User: The target is a DUF4351 domain-containing protein from Sulfurihydrogenibium azorense, possibly just one domain of it.

Target sequence: MDLNKISSKRIVKEFYDDICLLSAILTLKNIFKDFNDLKPILRNLLVAETKDCIYIIINYIALAKKDLKTVENILEEVGGKEKMMTLTEKWRIEGLQQGIEEGIKKQLKDDIKEAIEIKFGEVMEDINTKIESIKSVEVLKNIYRTVIKVSTLEELKNYINNL

Starting minibinder, 73 residues: RKRRMSEEELREVREELKSIMRLVARELRKNPIPAAAALLIIRFVVSRVTRRFPDFPEFTRDLRELLADLEDA

Backbone model:
């Protein structure tokens, strides 16, 4: 178990017998790092029977990283397809997956508008309206990447108008 | 039975938890949606730590006060 790479030895030693508490602490500590640093946390949650906390921790990771799909892929990788299908069905029944996706979309839209404002001064109403109407997380991610790459507002407008 | 922490061990755990909560607090000011989810996890952590160390009220008071500050923000 490689949790020592993402925590102090003291925290692991003190909390190893409460996997939910340990996982929550490690998630808070490591949330601003790459997904690779979060994999041991997700693996540990799936190996242990962590029924009372896994959904809260997964929800936080998905919202903070703005990427539910990558979280799902890691869970399938470390826990297998059958366990991931069981988790997905519980998410559907409890409405958690819908709430996570809507939260991710809202955060991406806010991030896009902030990036445009920082780079080009202000966000025009027609661009805001188009961004707000987009329902796909992947399209929103591509818009965000495009805002970073383009040199002019005209380039951005052409990209968004040709979606 | 879980062994008892020394004063130095308790201090190390307290300072690391406080450092983690302060780091998250800075992000709470930037991103309200992740902030709501982070508060749920912080509340879970503070509650579980408080129940785990009932004989160390100064230790858990620092964590509860920081949580209260985060919730008021």
């Amino acid at each position: 178990m490689d949790l020592n790479k993402i925590s102090s030895k003291r925290i692991v030693k003190e909390f190893y017998d409460d996997i939910c508490l340990l996982s929550a602490i490690l998630t808070l500590k490591n949330i601003f790092k790459d997904f690779n640093d979060l994999k041991p946390i997700l693996r540990n949650l799936l190996v242990a029977e962590t029924k009372d906390c896994i959904y809260i921790i997964i929800n936080y990771i998905a919202l903070a990283k703005k990427d539910l799909k990558t979280v799902e892929n890691i869970l399938e990788e470390v826990g297998g397809k059958e366990k991931m299908m069981t988790l997905t069905e519980k998410w559907r029944i409890e409405g958690l997956q819908q709430g996570i996706e809507e939260g991710i979309k809202k955060q991406l839209k806010d991030d896009i508008k902030e990036a445009i404002e920082i780079k080009f001064g202000e966000v025009m109403e027609d661009i805001n309206t188009k961004i707000e109407s987009i329902k796909s997380v992947e399209v929103l991610k591509n818009i965000y990447r495009t805002v970073i790459k383009v040199s002019t507002l005209e380039e951005l407008k052409n990209y968004i108008n040709n979606l | 039975r879980k062994r008892r922490m020394s004063e130095e061990e308790l201090r190390e755990v307290r300072e690391e938890l406080k450092s983690i909560m302060r780091l998250v607090a800075r992000e709470l000011r930037k991103n309200p949606i992740p902030a709501a989810a982070a508060l749920l996890i912080i509340r879970f952590v503070v509650s579980r730590v408080t129940r785990r160390f009932p004989d160390f009220p100064e230790f858990t008071r620092d964590l509860r006060e920081l949580l209260a500050d985060l919730e008021d923000a």

Where does the binder sit?

Expert: Its first two helices cover a mostly helical site. Target F15, L21, A24, I25, L28 and Y60 form a hydrophobic surface, bordered by charged R10, E14, D17, D18 and K29. All structures and outcomes here are computed rather than measured, with each effect judged by comparing predicted interfaces. Each variant is compared with the parent, the best design so far.

User: What do I41M and R48D do?

Expert: Both are in binder helix 2. I41 touches target A24, L28, I56 and Y60, while R48 rests on target L21 and forms salt bridges with D18 and D52. The variant scores below the parent. Methionine trades target I56 for I57, and aspartate loses both bridges. Placing an acid near target acids is probably unfavorable, though neither replacement is tested alone.

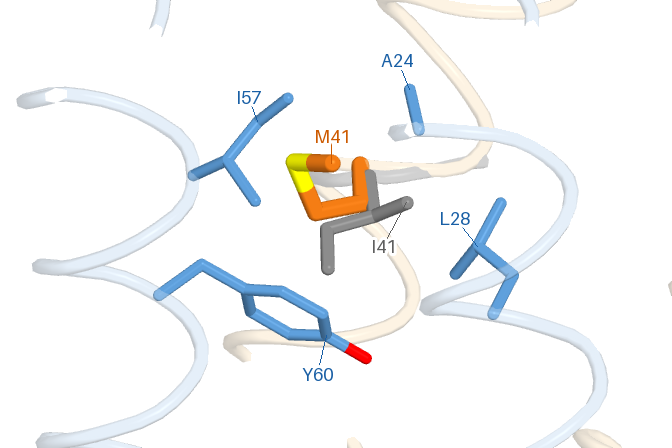
Binder I41M, with the old side chain gray, the new one orange, and target A24, L28, I57 and Y60 blue. In every panel, a dashed line is a polar contact in that particular model; a bond that most other predictions lack is treated as absent in the text.

User: What about V24A with I41V?

Expert: V24, in binder helix 1, shares target L28 with binder I41. Predicted affinity increases, and this becomes the parent. Both smaller residues still reach L28, and the valine keeps target A24 and Y60 but loses I56. Less bulk may let the helices settle more comfortably, although the contacts alone don't explain the gain.

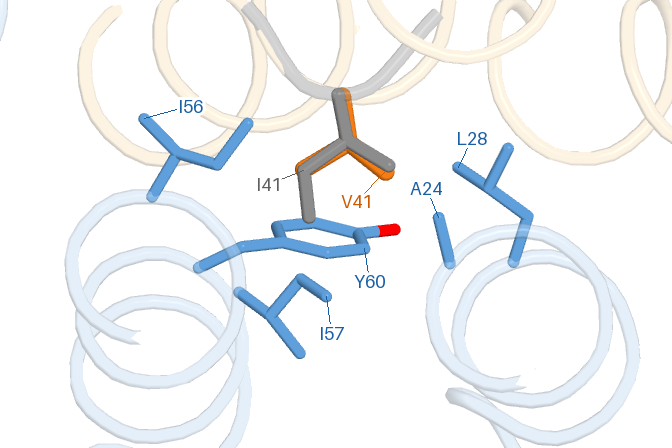
Binder I41V beside target A24, L28, I56, I57 and Y60.

User: And R1L, L40Y, V45F and R64V?

Expert: In binder helix 2, L40 meets target I56, G103 and I104, and V45 meets target L21, A24 and I25. Binder R1 and R64 have no steady partners. The predicted effect is strongly negative. Tyrosine and the new V64 add contacts, but phenylalanine keeps only target L21, and binder L17 loses target I25. The ring at 45 may be too large for its place, though other replacements could contribute.

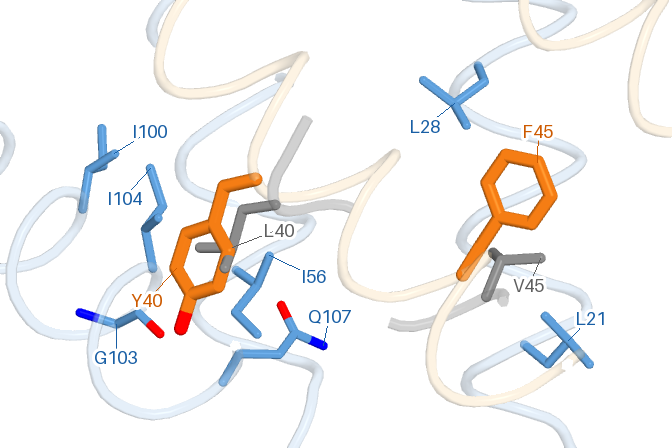
Binder L40Y and V45F among target residues including L21, I56, G103 and I104.

User: How do E9S and P34V fare?

Expert: Binder E9, in helix 1, lies near the like-charged target E14, and P34, early in helix 2, touches target A64. Predicted affinity is essentially unchanged, so the parent stays. Serine removes the charge pairing and valine adds target L63, suggesting tolerance at these edges.

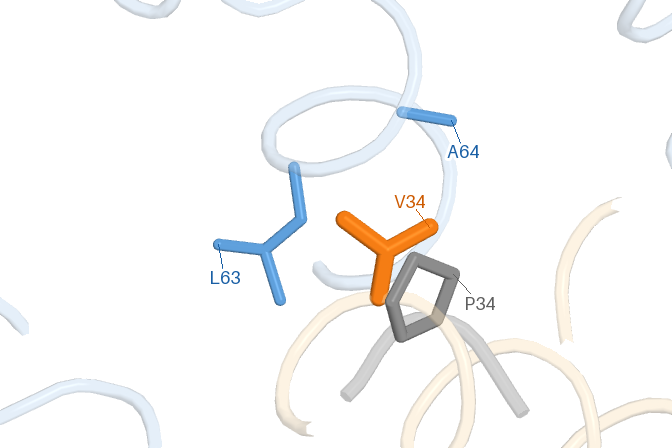
Binder P34V beside target L63 and A64.

User: What happens with N31E and A38V?

Expert: Binder loop residue N31 grazes target K66, and A38 in helix 2 lies against target Y60. The variant scores level with the parent and is not kept. Glutamate reaches target F32, while valine stays on Y60, where a little extra bulk seems acceptable.

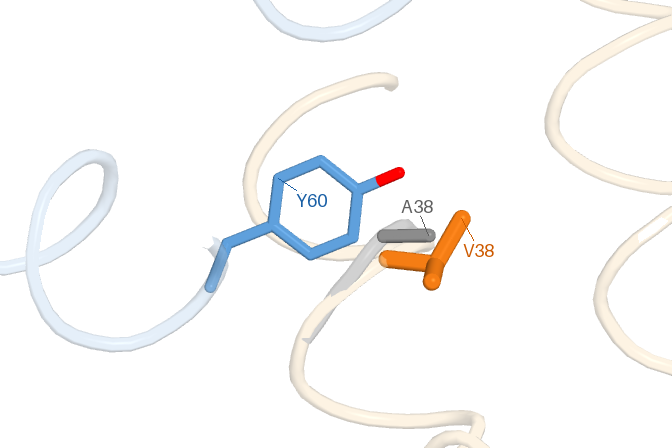
Binder A38V beside target Y60.

User: What about A37V, F44V, V45F and V49I?

Expert: Along binder helix 2, A37 touches target Y60, F44 covers target C20, A24, C53 and I56, and V49 meets target F15 and L21. Binder V45 sits among target L21, A24 and I25. This is expected to be a much weaker binder. Position 37 gains contacts, but 44 only skims the target, 49 loses target F15, and the ring at 45 shifts to target I25 and L28. Both variants carrying V45F drop sharply, which suggests crowding without proving it.

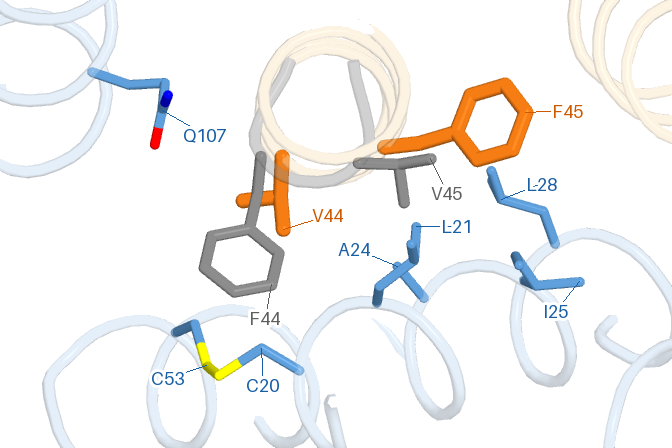
Binder F44V and V45F with target residues including C20, L21, A24, I25 and L28.

User: And A38V with R52Y?

Expert: Binder A38 touches target Y60. R52, ending helix 2, lies on target F15, hydrogen-bonds to the E14 backbone and forms a salt bridge with D17. Predicted affinity decreases. Valine keeps Y60, and tyrosine meets target F15, D18 and L21 and hydrogen-bonds to D17. Losing the salt bridge and backbone bond, with no other residue supplying them, may be the cost.

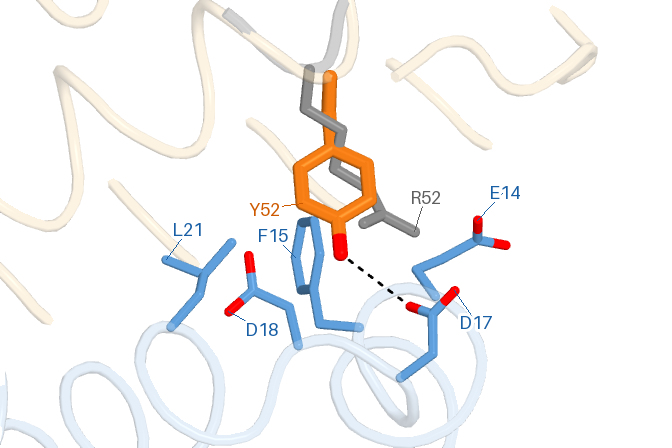
Binder R52Y with target E14, F15, D17, D18 and L21.

User: What do I33E and T50S change?

Expert: In binder helix 2, I33 touches target L63, while T50 has no stable contact. The predicted effect is neutral, and the parent stands. Glutamate only brushes L63 and serine finds no partner, so that hydrophobic contact looks dispensable.

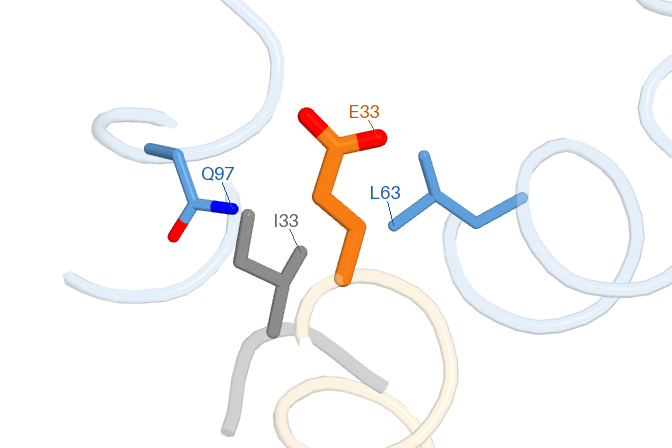
Binder I33E with target L63 and Q97.

User: How about L23Q and F44D?

Expert: Binder L23, in helix 1, touches target F32, and F44 covers target C20, A24, C53 and I56. The variant scores about the same as the parent, which stays. Glutamine keeps F32, whereas aspartate retains only I56. The ring seems less important than its contacts suggest, though new contacts from binder K2 and R48 may compensate.

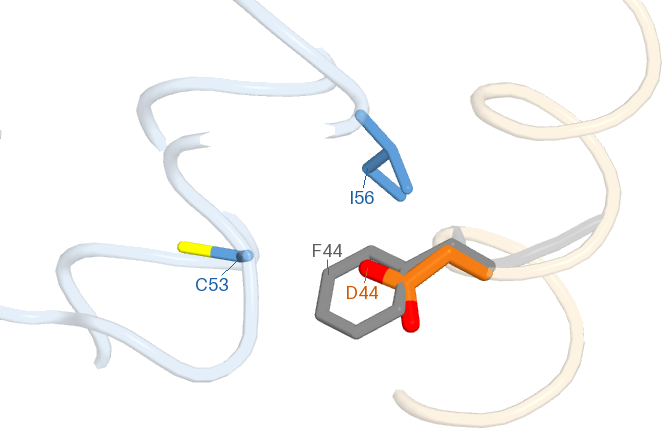
Binder F44D beside target C53 and I56.

User: And E16D with L17I?

Expert: Both binder helix 1 residues touch target I11. E16 also forms a salt bridge with target K29, and L17 reaches target I25. The pair is expected to reduce affinity. Aspartate turns to target I6 and R10, and isoleucine to target F15. These replacements preserve chemistry, but a shorter acid and an earlier branch probably cannot reach the original partners.

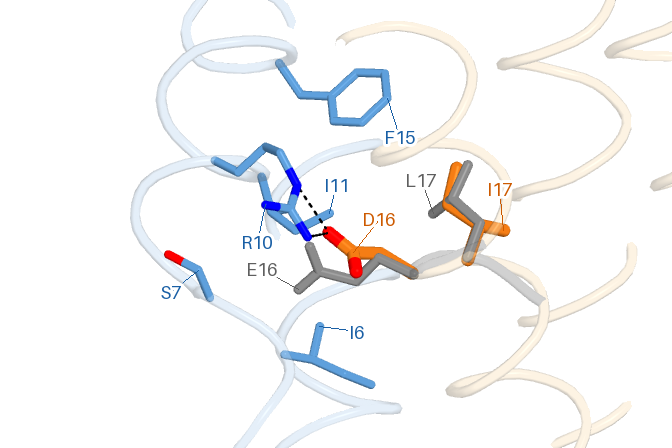
Binder E16D and L17I with target I6, S7, R10, I11 and F15.

User: What about E27M and D72L?

Expert: Binder E27, in helix 1, rests on target F32, and D72, in helix 3, pairs with target R145. Predicted affinity hardly moves, and neither is kept. Methionine holds F32 while leucine loses the salt bridge, which apparently contributes little.

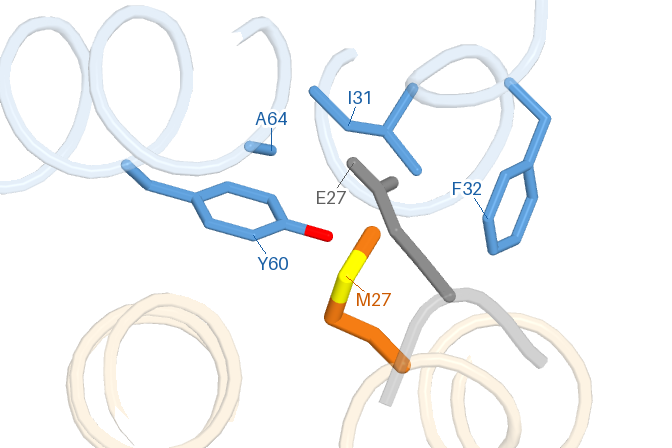
Binder E27M with target I31, F32, Y60 and A64.

User: What do M5L and E9A do?

Expert: Binder M5, in the opening loop, touches target E14, the acid that also lies near binder E9. The variant scores on a par with the parent and is set aside. Leucine keeps that contact and alanine grazes target R10. Binder R3 loses its salt bridge to target E14, perhaps offsetting any relief from repulsion.

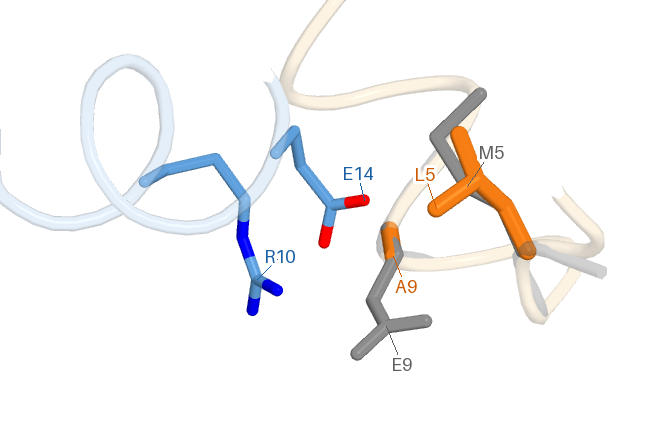
Binder E9A and M5L beside target R10 and E14.

User: And M5H, L17W, I20V and R48W?

Expert: Binder M5 touches target E14, L17 meets target I11 and I25, I20 meets target L28 and K29, and R48 engages target D18 and L21. Predicted affinity decreases sharply. The binder cannot be placed reliably, so no new contacts can be read. Two tryptophans might overcrowd the interface, but that is conjecture.

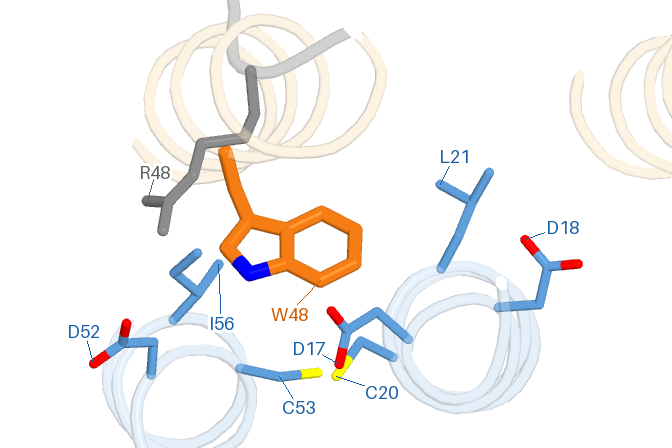
Binder R48W with target residues including D17, D18, L21 and D52.

User: How do I33E and A36F fare?

Expert: Early in binder helix 2, I33 touches target L63, and A36 just brushes target I100 and I104. This pair is expected to enhance affinity and is carried forward. Glutamate has no steady partner, but phenylalanine reaches target L108 and K141. Binder L40 also gains target L108, V41 gains target I56, and R43 hydrogen-bonds to target Y144. Since the earlier I33E variant is neutral, the likelier cause is the ring covering surface that alanine cannot reach.

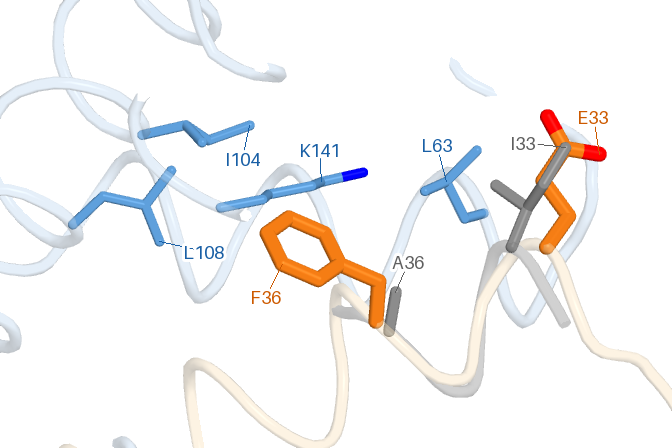
Binder A36F and I33E with target L63, I104, L108 and K141.

User: What about F36L and A38Q?

Expert: Binder F36 lies on target L108 and K141, and A38 on target Y60. The predicted effect is negative. Glutamine adds a hydrogen bond to Y60, but leucine touches only target I104, and binder L40, V41 and R43 lose packing. Leucine may be too short to stand in for the ring.

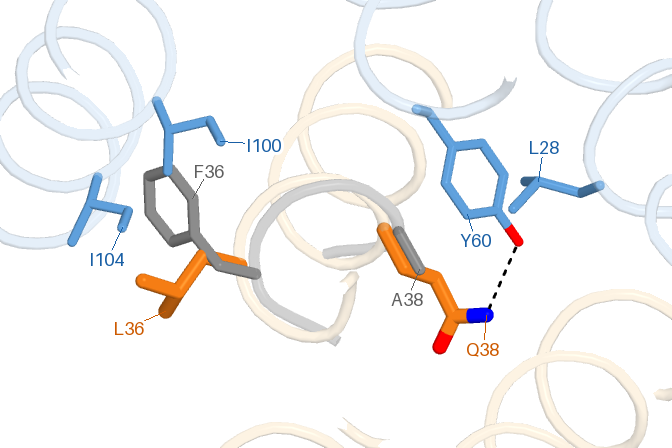
Binder F36L and A38Q with target L28, Y60, I100 and I104.

User: And F36L with R52S?

Expert: Binder F36 has those same partners, and R52 engages target E14, F15 and D17. The variant scores below the parent. Leucine again reaches only target I104, and serine makes no lasting contact. The two F36L variants together suggest the ring matters, although losing the arginine could also hurt.

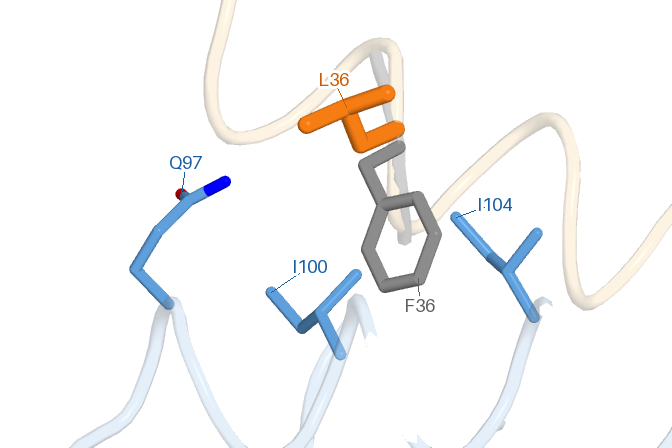
Binder F36L with target Q97, I100 and I104.

User: What happens with R4V, E9S, P34V and R52Y?

Expert: Binder loop residue R4 has no steady contact. In this parent, E9 pairs with target R10 near E14, P34 touches target L63 and A64, and R52 holds target E14, F15 and D17. The variant is expected to be a stronger binder and becomes the parent. Binder V4 stays free, S9 grazes target R10, and V34 keeps target L63. Tyrosine lies against target F15, D18 and L21, hydrogen-bonding to D18. Meanwhile, binder R3 takes over the target E14 backbone bond and D17 salt bridge. That may explain why R52Y fares better here than before, though no single replacement can be credited.

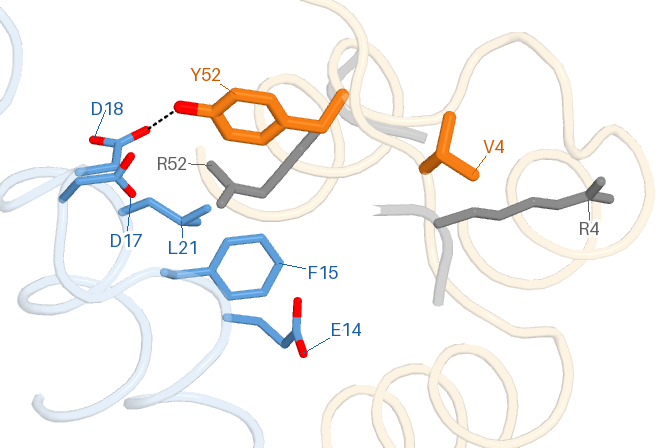
Binder R52Y and R4V with target E14, F15, D17, D18 and L21.

User: And A38W with F44E?

Expert: Binder A38 touches target Y60, and F44 covers target C20, A24, C53 and I56. The variant scores far below the parent. Tryptophan reaches target L28 as well as Y60, glutamate keeps only I56, and binder helix 1 loses contacts with target L28 and F32. Because an acid at 44 is tolerated earlier, tryptophan pushing helix 1 aside is the more plausible cause.

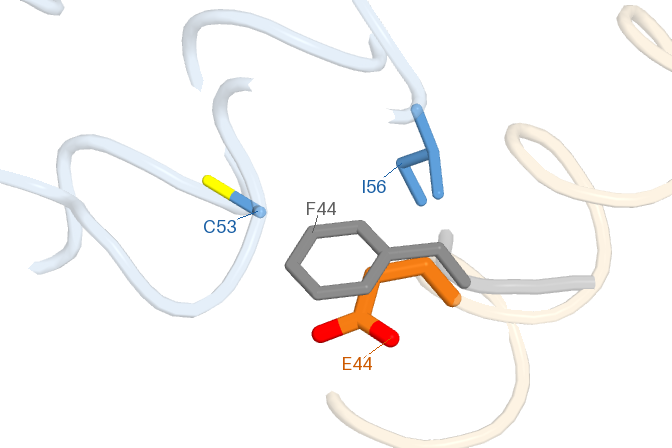
Binder F44E beside target C53 and I56.

User: Which design is best overall?

Expert: It carries R4V, E9S, V24A, I33E, P34V, A36F, I41V and R52Y. It scores far above the start, and its interface is predicted with confidence.

Final sequence: RKRVMSEESLREVREELKSIMRLAARELRKNPEVAFAALLVIRFVVSRVTRYFPDFPEFTRDLRELLADLEDA

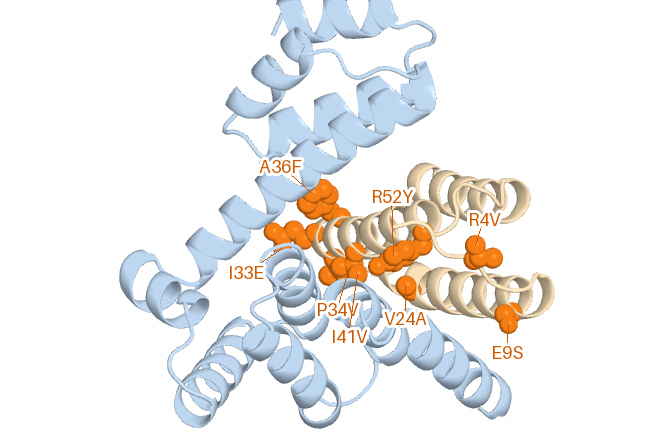
The final complex, with the target pale blue, the binder pale orange and side chains that differ from the start as orange spheres.

User: What does this target want from a binder?

Expert: The predictions favor a hydrophobic center of modest side chains. Binder L17, I20, A24, A38, V41 and V45 cover the surface around target I25, L28 and Y60. Aromatic rings suit the ends of helix 2: binder F36 against target I104, L108 and K141, and binder Y52 against target F15 and L21, apparently provided another residue, here binder R3, serves target E14 and D17.

Around that center, the favored design matches charges, with binder E16 facing target K29, and binder R48, R43 and R51 facing target D18, D111 and E114 respectively. Binder positions 9, 27, 33 and 34 look tolerant. The predictions argue against large rings at binder 38 and 45, an acid at 48, a smaller residue at 36, and reshaping 16 and 17, though each warning rests on replacements made in combination.